# Side-chain substitutions in a minibinder against a Halobacillus pathogenicity locus protein

The target was the Halobacillus protein annotated as "pathogenicity locus", or possibly one domain of it: MVSVKLPLTEQEKLALRHNKVKLKEVHECGAADLAEKLDVTKERAERLISSAYFQQIPGIGPSFARNLTDLGFTKLEQLKEYQGPELLNRLEKFYECQIDPCVEDTLWQITYYARTGDLDKQWYDFTSKRKTYRDKNGYPKDRPKRKG

The starting design was a 70-residue minibinder: MLSLKENVEKTLEYVKEEGMRLSTLIEHLEESDDPQSIGHIHGNSNEYPKDDIKLFKEVIKELKEALKKQ

Folding the sequences together gives this model.
């Protein structure tokens, strides 16, 4: 059973209820149709759909889904071309602060899943590889100094 | 198998050693929802029986209480 949480306004919650759309079904919606039902922009609807979609993935919750949608990702296939450290660097740049390392471990996990289809790995299976990578390669010179 | 208190103490040490925020780790544990995370955190490869889901939830509860005290 997947539990989906979306950052809905009160009006959006009421509109979903009125239209009998369950949170766990939002990832199946068309963007234009959802936008009409919620009386929101197509862009807002697309963000909600993408967030709900990512939360279908085991180990991926609403906060991490927000991280992915903030970077502009809408589907798992897009993650195949990235590595975990690259995405952590982009996320820190986007938020202008340092991001805690367990979040990077999940970025290693989901990009691995995108490339392999293997769901048997969890965030903690990547901690050693992430530490080794960062010990050898560090962070970008322009890394934000604020820790968030 | 470590006690509830020992698991909480080891998790707080992990937060400090890894340079992360306790709030971030609590959220991360809840969202990933894998009791095996506790074994990883304190460095013991423990087989985590299904009925230890209760311990996992109690560790999270205690971590949330610790967060309130910060």
């Amino acid at each position: 059973m997947v539990s989906v949480k979306l950052p809905l306004t009160e009006q959006e919650k009421l509109a979903l209820r009125h239209n009998k759309v369950k949170l766990k079904e939002v990832h199946e919606c068309g963007a234009a149709d959802l936008a009409e039902k919620l009386d929101v922009t197509k862009e807002r609807a697309e963000r909600l759909i993408s967030s709900a979609y990512f939360q279908q993935i085991p180990g991926i919750g609403p906060s991490f889904a927000r991280n992915l949608t903030d970077l502009g990702f809408t589907k798992l296939e897009q993650l195949k071309e990235y590595q975990g450290p690259e995405l952590l660097n982009r996320l820190e740049k986007f938020y202008e602060c340092q991001i805690d390392p367990c979040v990077e471990d999940t970025l290693w996990q989901i990009t691995y899943y995108a490339r392999t289809g293997d769901l048997d790995k969890q965030w903690y299976d990547f901690t050693s590889k992430r530490k080794t990578y960062r010990d050898k390669n560090g962070y970008p010179k322009d890394r934000p100094k604020r820790k968030g | 198998m470590l006690s509830l208190k020992e698991n909480v103490e080891k998790t707080l040490e992990y937060v400090k050693e890894e340079g992360m925020r306790l709030s971030t780790l609590i959220e991360h544990l809840e969202e990933s929802d894998d009791p095996q995370s506790i074994g990883h955190i304190h460095g013991n490869s423990n087989e985590y029986p299904k009925d230890d889901i209760k311990l996992f939830k109690e560790v999270i509860k205690e971590l949330k209480e610790a967060l309130k005290k910060q």

The site drew on three main stretches of the target. The first ran from Gly59 to Phe64, where a loop entered a helix and Ser63 met the binder's Glu27 and Glu31. The second, Asp100 to Cys102, lay against the binder's Met20, Arg21, Thr24 and His28. The third, from Gln122 to Lys131, presented the aromatic rings of Trp123 and Tyr124, mostly to the binder's third helix, and ended in the positively charged Arg130 and Lys131.

All structures and binding changes described here were computed from predicted interfaces, and none was measured. Each candidate was made from the best design so far and compared with it.

1. The first candidate changed serine 37 to tyrosine in the binder's third helix, where the serine had rested against the target's Trp123 and hydrogen-bonded to it. The substitution was predicted to weaken binding greatly. The variant could not be placed reliably on the target, so its contacts were unknown. Most likely, a large aromatic ring did not fit the space that serine had occupied beside the tryptophan.

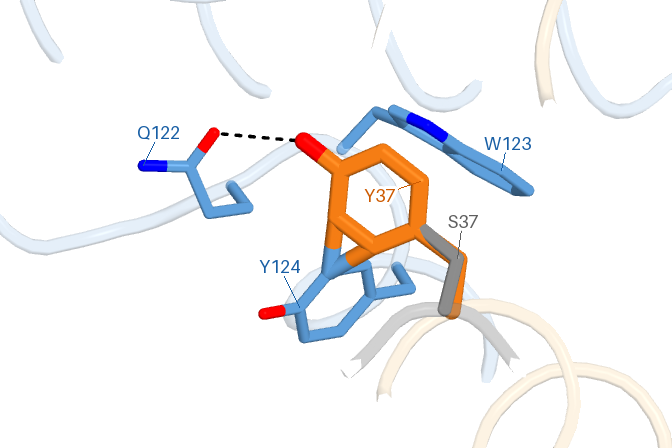
Serine 37 to tyrosine, with the old side chain in gray, the new one in orange, and the target's Gln122, Trp123 and Tyr124 in blue. Each close-up shows one of several predicted models, with close polar atoms joined by dashes; the discussion ignores those that don't recur across predictions.

2. Histidine 40 to leucine replaced a third-helix residue that had touched the target's Trp123, Tyr124 and Thr127, with a hydrogen bond to the threonine. Applied to the starting design, it yielded a looser predicted binder. Leucine reached only Tyr124, while the binder's Gln36 and Ser37 lost their hold on the aromatic pair. New links from the binder's Glu18 to the target's Arg130, and from its His28 to the target's Cys102 and Thr106, apparently did not compensate. Histidine probably suited this spot because its ring could both pack and hydrogen-bond.

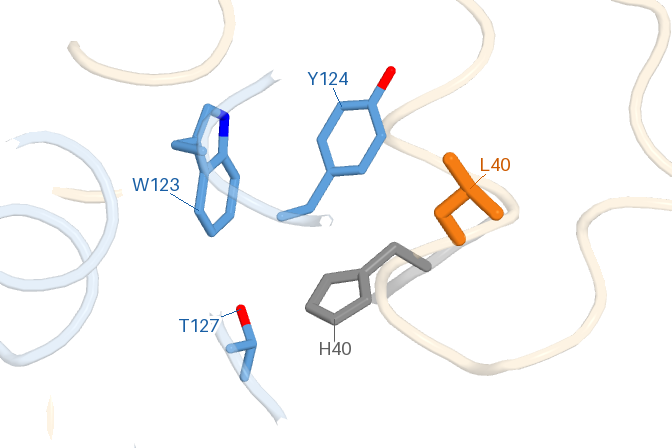
Histidine 40 to leucine, beside the target's Trp123, Tyr124 and Thr127.

3. Aspartate 34 to serine altered the loop before the binder's third helix, where the aspartate had leaned on the target's Tyr124 and formed a hydrogen bond with it. Once serine was in the sequence, the computed affinity was lower. The hydrogen bond survived but the packing did not, and the binder's His28 gained bonds to the target's Thr106 and Cys102 backbone. A smaller, neutral side chain presumably held the tyrosine less firmly.

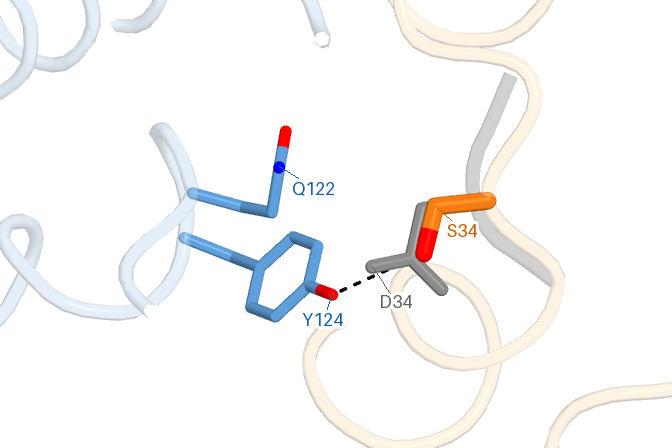
Aspartate 34 to serine, with the target's Gln122 and Tyr124.

4. Glutamine 36 to lysine changed a third-helix residue that had lain against the target's Tyr124. The predicted verdict was an improved binder, and this candidate became the best design so far. Lysine lay against the same tyrosine, so the contacts did not explain the gain. Its long aliphatic stem and positive charge may have suited the aromatic ring.

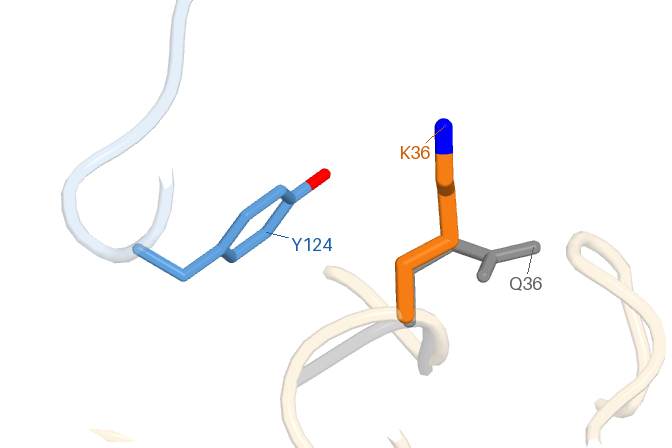
Glutamine 36 to lysine, next to the target's Tyr124.

5. With Lys36 carried forward, the next substitution was glutamate 18 to tyrosine in the binder's first helix. The glutamate had formed a salt bridge with the target's Lys131. For modelled binding, the change was strongly unfavorable. No dependable bound arrangement emerged. Loss of the charge pair was a plausible cause, although the bulk of the ring could also have mattered.

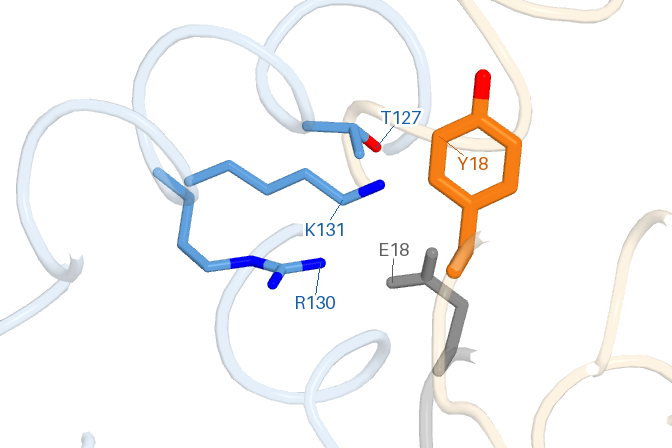
Glutamate 18 to tyrosine, overlaid on the earlier design's pose, with the target's Thr127, Arg130 and Lys131.

6. Aspartate 34 to tryptophan returned to the binder loop position that had both touched and hydrogen-bonded to the target's Tyr124. The variant's predicted affinity appeared far lower than that of the best design so far. Its position on the target was too uncertain to interpret. Taken with the serine result, this suggested that the loop needed something close to aspartate's size and charge.

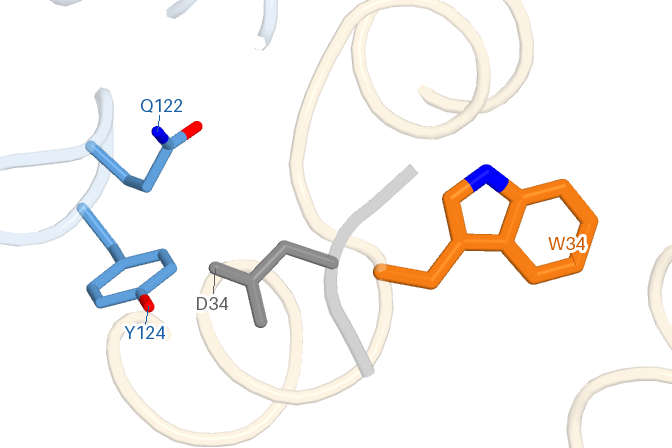
Aspartate 34 to tryptophan, overlaid on the earlier design's pose, with the target's Gln122 and Tyr124.

7. Arginine 21 to aspartate reversed a charge in the loop between the binder's first two helices. Arginine had held the target's Asp100 through a salt bridge and a backbone hydrogen bond, and had also touched the target's Gly148 and bonded to its backbone. The substitution weakened predicted binding sharply. The backbone bond to Asp100 remained, but the salt bridge and Gly148 contacts disappeared, the binder shifted, and its Glu31 no longer packed against the target's Ser63. Repulsion between the neighboring aspartates was a likely contributor.

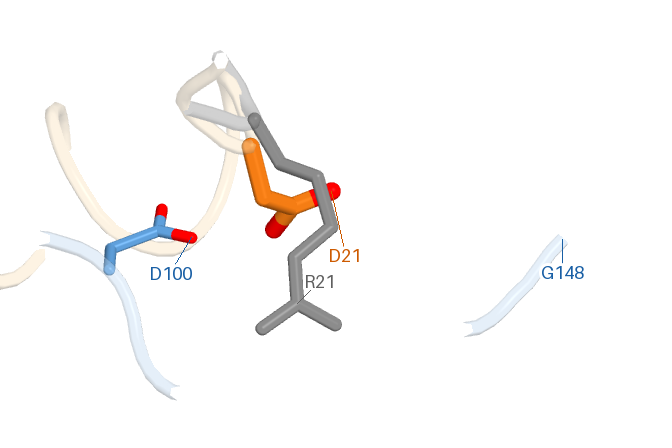
Arginine 21 to aspartate, with the target's Asp100 and Gly148.

8. This candidate combined glutamate 18 to methionine, arginine 21 to glutamate and serine 32 to alanine. On the target, the glutamate had paired with Lys131, the arginine had engaged Asp100 and Gly148, and the second-helix serine had only grazed Gly59, Gln122 and Trp123. Together the substitutions yielded a much looser binder in the prediction. No trustworthy complex was obtained. Removing the charge pairs at positions 18 and 21 probably hurt, but the individual effects could not be separated.

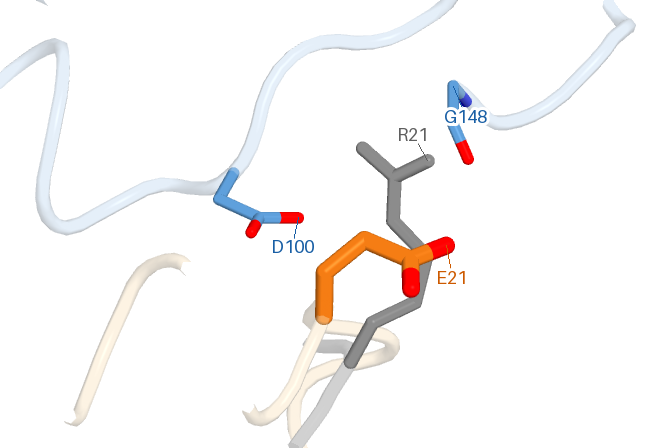
Arginine 21 to glutamate, near the target's Asp100 and Gly148.

9. Arginine 21 to lysine, serine 32 to asparagine and histidine 42 to threonine came together. The arginine had held the target's Asp100 and Gly148, the serine had made only glancing contact, and the third-helix histidine had no consistent partner on the target. With these in the sequence, the expected affinity was higher, and all three were carried forward in the best design so far. Lysine preserved the arginine's interactions, and threonine stayed unengaged. Asparagine hydrogen-bonded to the target's Gln122 and settled against Trp123, while the binder's His28 gained a hydrogen bond to that tryptophan. The longer reach of asparagine offered a plausible explanation, but no candidate tested it alone.

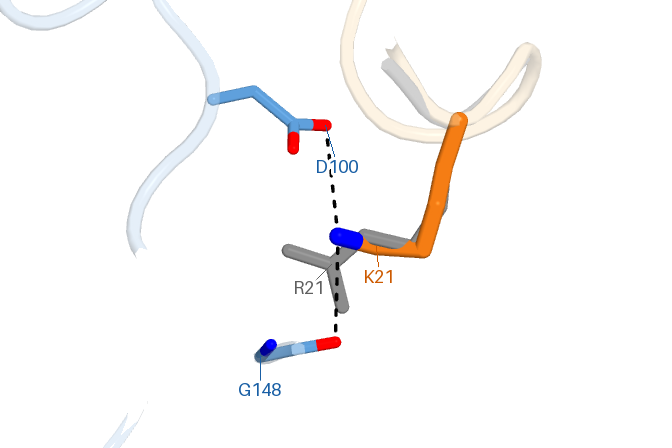
Arginine 21 to lysine, with the target's Asp100 and Gly148.

10. Glutamate 18 to glutamine, glutamate 27 to serine and lysine 36 to glutamate altered all three binder helices. On the target, Glu18 had by now paired with Arg130 as well as Lys131, Glu27 had touched and hydrogen-bonded to Ser63, and Lys36 had rested on Tyr124. The computed verdict was a severely impaired binder. The variant had no convincing placement. Neutral glutamine could not have kept the salt bridges, though the other substitutions may have shared the blame.

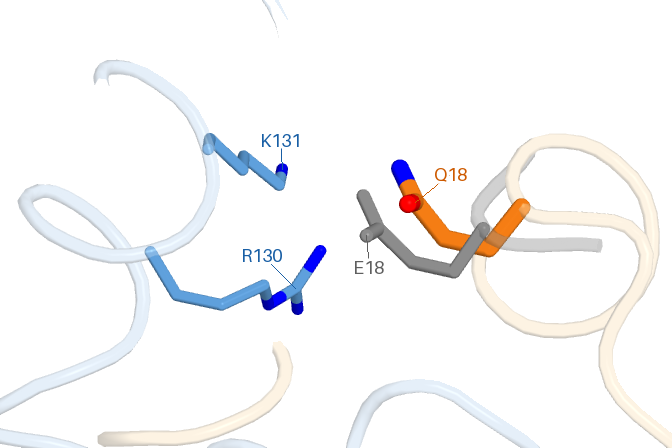
Glutamate 18 to glutamine, overlaid on the earlier design's pose, with the target's Arg130 and Lys131.

11. The next candidate joined histidine 28 to asparagine and glutamate 31 to aspartate, both in the second helix, with aspartate 34 to serine. The histidine had contacted the target's Cys102 and Trp123, and the aspartate its Tyr124. The glutamate had lain along the target's Gly61, Pro62 and Ser63, bonding to the serine's backbone and side chain. The combination was highly unfavorable for predicted binding. Asn28 kept the packing but moved its hydrogen bond from the target's Trp123 to Thr106. Asp31 reached only Gly61, Ser34 scarcely met Tyr124, and the binder's Glu27 lost its packing against Ser63. Shortening several side chains seemed to have loosened separate parts of the interface at once.

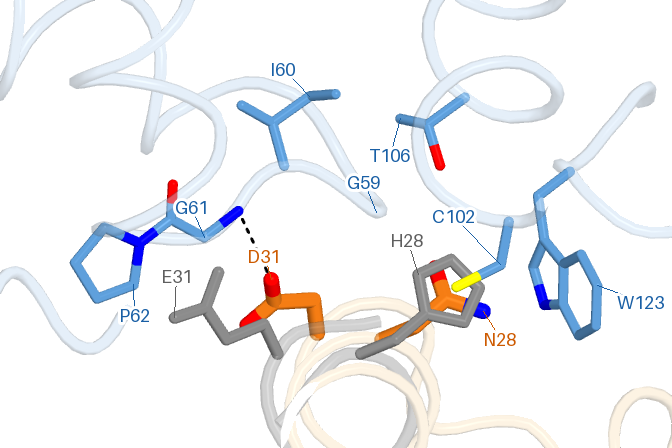
Glutamate 31 to aspartate and histidine 28 to asparagine, with the target's Gly59 through Pro62, Cys102, Thr106 and Trp123.

12. Serine 37 to threonine added a methyl group to the binder residue that had sat against the target's Trp123 and hydrogen-bonded to it. Compared with the best design so far, the modelled affinity appeared much lower. Threonine touched Trp123 and Tyr124 but lacked the hydrogen bond. The binder's Lys21, His28 and Asn32 also lost their respective bonds to the target's Gly148, Trp123 and Gln122, with His28 turning to Thr106. As with tyrosine, the likely problem was space, since even a small branch seemed to disturb the surrounding fit.

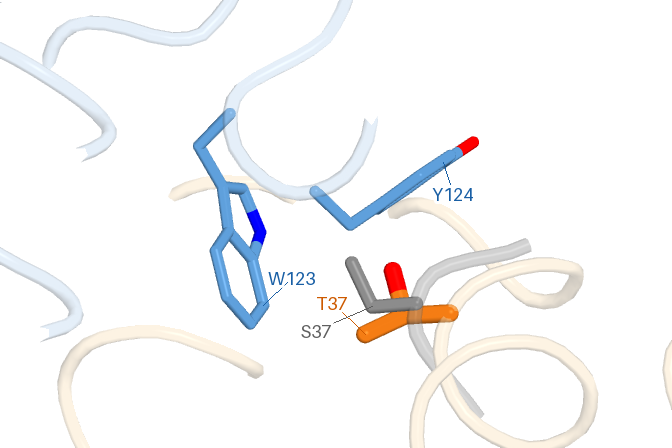
Serine 37 to threonine, beside the target's Trp123 and Tyr124.

13. Glutamate 31 to alanine trimmed the binder side chain that had stretched along the target's Gly61, Pro62 and Ser63. The substitution weakened computed binding. Alanine touched the target's Gly59 and Ile60 instead, the hydrogen bonds from this position to Ser63 vanished, and the binder's His28 again switched its bond from Trp123 to Thr106. Backbone NH groups at the start of a helix are good partners for a carboxylate, and glutamate probably had the length to reach that spot, which aspartate had missed in candidate 11.

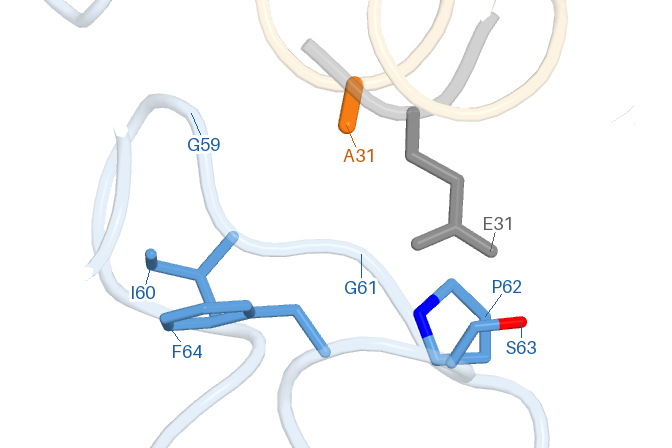
Glutamate 31 to alanine, with the target's Gly59 through Phe64.

14. Glutamate 27 to leucine replaced a second-helix residue that had touched the target's Ser63 and hydrogen-bonded to it. It yielded a binder predicted to be about equivalent to the best design so far, and it was not kept. Leucine retained the packing without the hydrogen bond. Elsewhere, the backbone of the binder's Gly19 bonded to the target's Arg146, while Lys21 lost its bond to the target's Gly148. Either packing sufficed at position 27, or the gains and losses roughly cancelled.

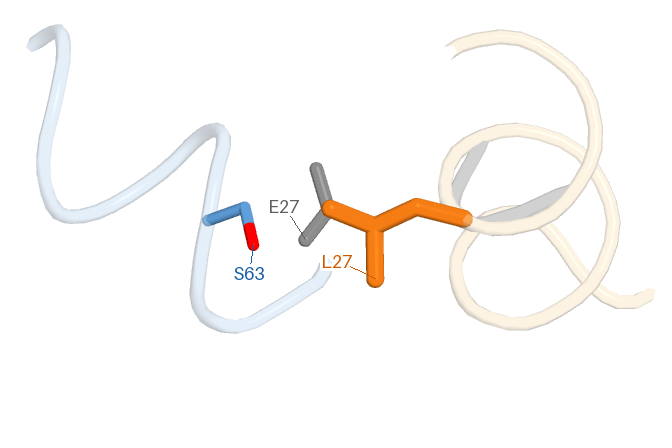
Glutamate 27 to leucine, next to the target's Ser63.

15. Tyrosine 14 to phenylalanine, glutamate 31 to alanine and aspartate 34 to phenylalanine each removed a polar group. The first-helix tyrosine had only brushed the target's Trp123 and Thr127, whereas the glutamate and aspartate had bonded to its Ser63 and Tyr124, respectively. Once all three were in place, predicted affinity was far lower. Phe14 met Trp123, Ala31 touched the target's Gly59 and bonded to it backbone to backbone, and Phe34 found no lasting partner. Among other rearrangements, the binder's Met20 left the target's Pro101, and its Asn32 lost the bond to Gln122. The loss was consistent with earlier results at positions 31 and 34, and the effect of Phe14 remained unknown.

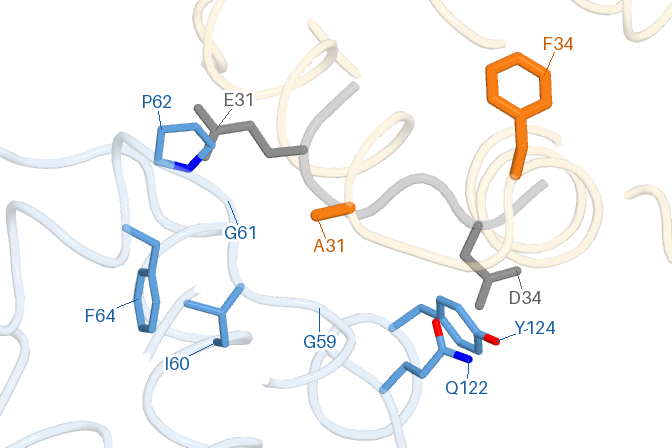
Glutamate 31 to alanine and aspartate 34 to phenylalanine, with the target's Gly59 through Pro62, Phe64, Gln122 and Tyr124.

16. Lysine 21 to glutamate reversed the charge of the binder loop residue that had engaged the target's Asp100 and Gly148. The modelled verdict was an impaired binder. Only the backbone hydrogen bond to Asp100 persisted, which again suggested that a positive side chain mattered here. The penalty was milder than with aspartate, perhaps because glutamate could hold its charge farther from Asp100, although the two were tested in different designs.

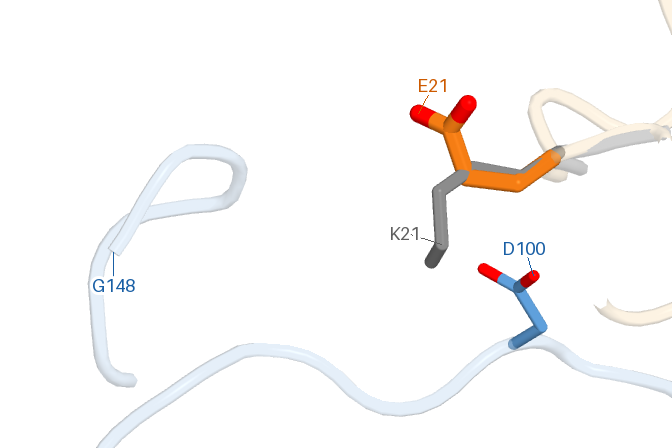
Lysine 21 to glutamate, with the target's Asp100 and Gly148.

17. Histidine 28 to asparagine was tried alone, replacing a ring that had lain against the target's Cys102 and Trp123 and hydrogen-bonded to the latter. It had essentially no effect on predicted binding, and histidine was retained. Asparagine preserved the packing and bonded to the target's Thr106, while the binder's Glu31 gained a bond to the backbone of the target's Phe64. One polar partner could apparently replace another. The loss in candidate 11 therefore more likely came from positions 31 and 34, or from the combination.

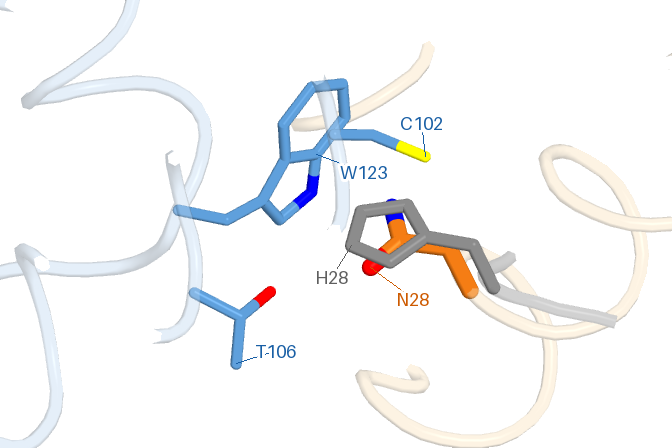
Histidine 28 to asparagine, with the target's Cys102, Thr106 and Trp123.

The best design overall was candidate 9, which was predicted to bind far better than the start. It carried arginine 21 to lysine, serine 32 to asparagine, glutamine 36 to lysine and histidine 42 to threonine.

Its sequence was: MLSLKENVEKTLEYVKEEGMKLSTLIEHLEENDDPKSIGHITGNSNEYPKDDIKLFKEVIKELKEALKKQ

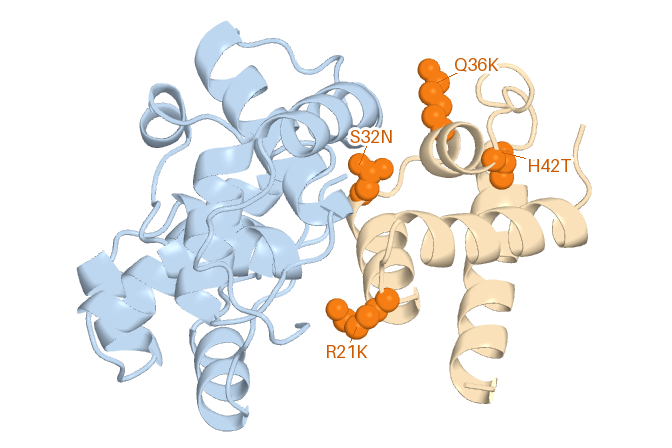
The final complex, with the target in pale blue, the binder in pale orange, and the side chains that differ from the start as orange spheres.

The predictions favored a binder that matched the target's charges, with glutamate at position 18 facing the target's Arg130 and Lys131, and lysine or arginine at 21 facing its Asp100. They also favored glutamate at 31, long enough to bond to the target's Ser63. The binder's Met20 and Thr24 supported the Asp100 region and its Ile41 touched Trp123, but these were never varied.

Around the target's Trp123 and Tyr124, the predictions favored closely fitting polar side chains on the binder: aspartate at 34, a small serine at 37 and histidine at 40, each combining packing with hydrogen bonding. Lysine at 36 was the only substitution to improve predicted binding alone, while asparagine at 32 belonged to a favorable combination. Positions 27 and 28 were more forgiving, accepting leucine and asparagine, respectively. The changes to avoid, by these predictions, were an acidic residue at 21, added bulk at 37, a large aromatic at 18 or 34, shorter side chains at 31 or 34, and leucine at 40.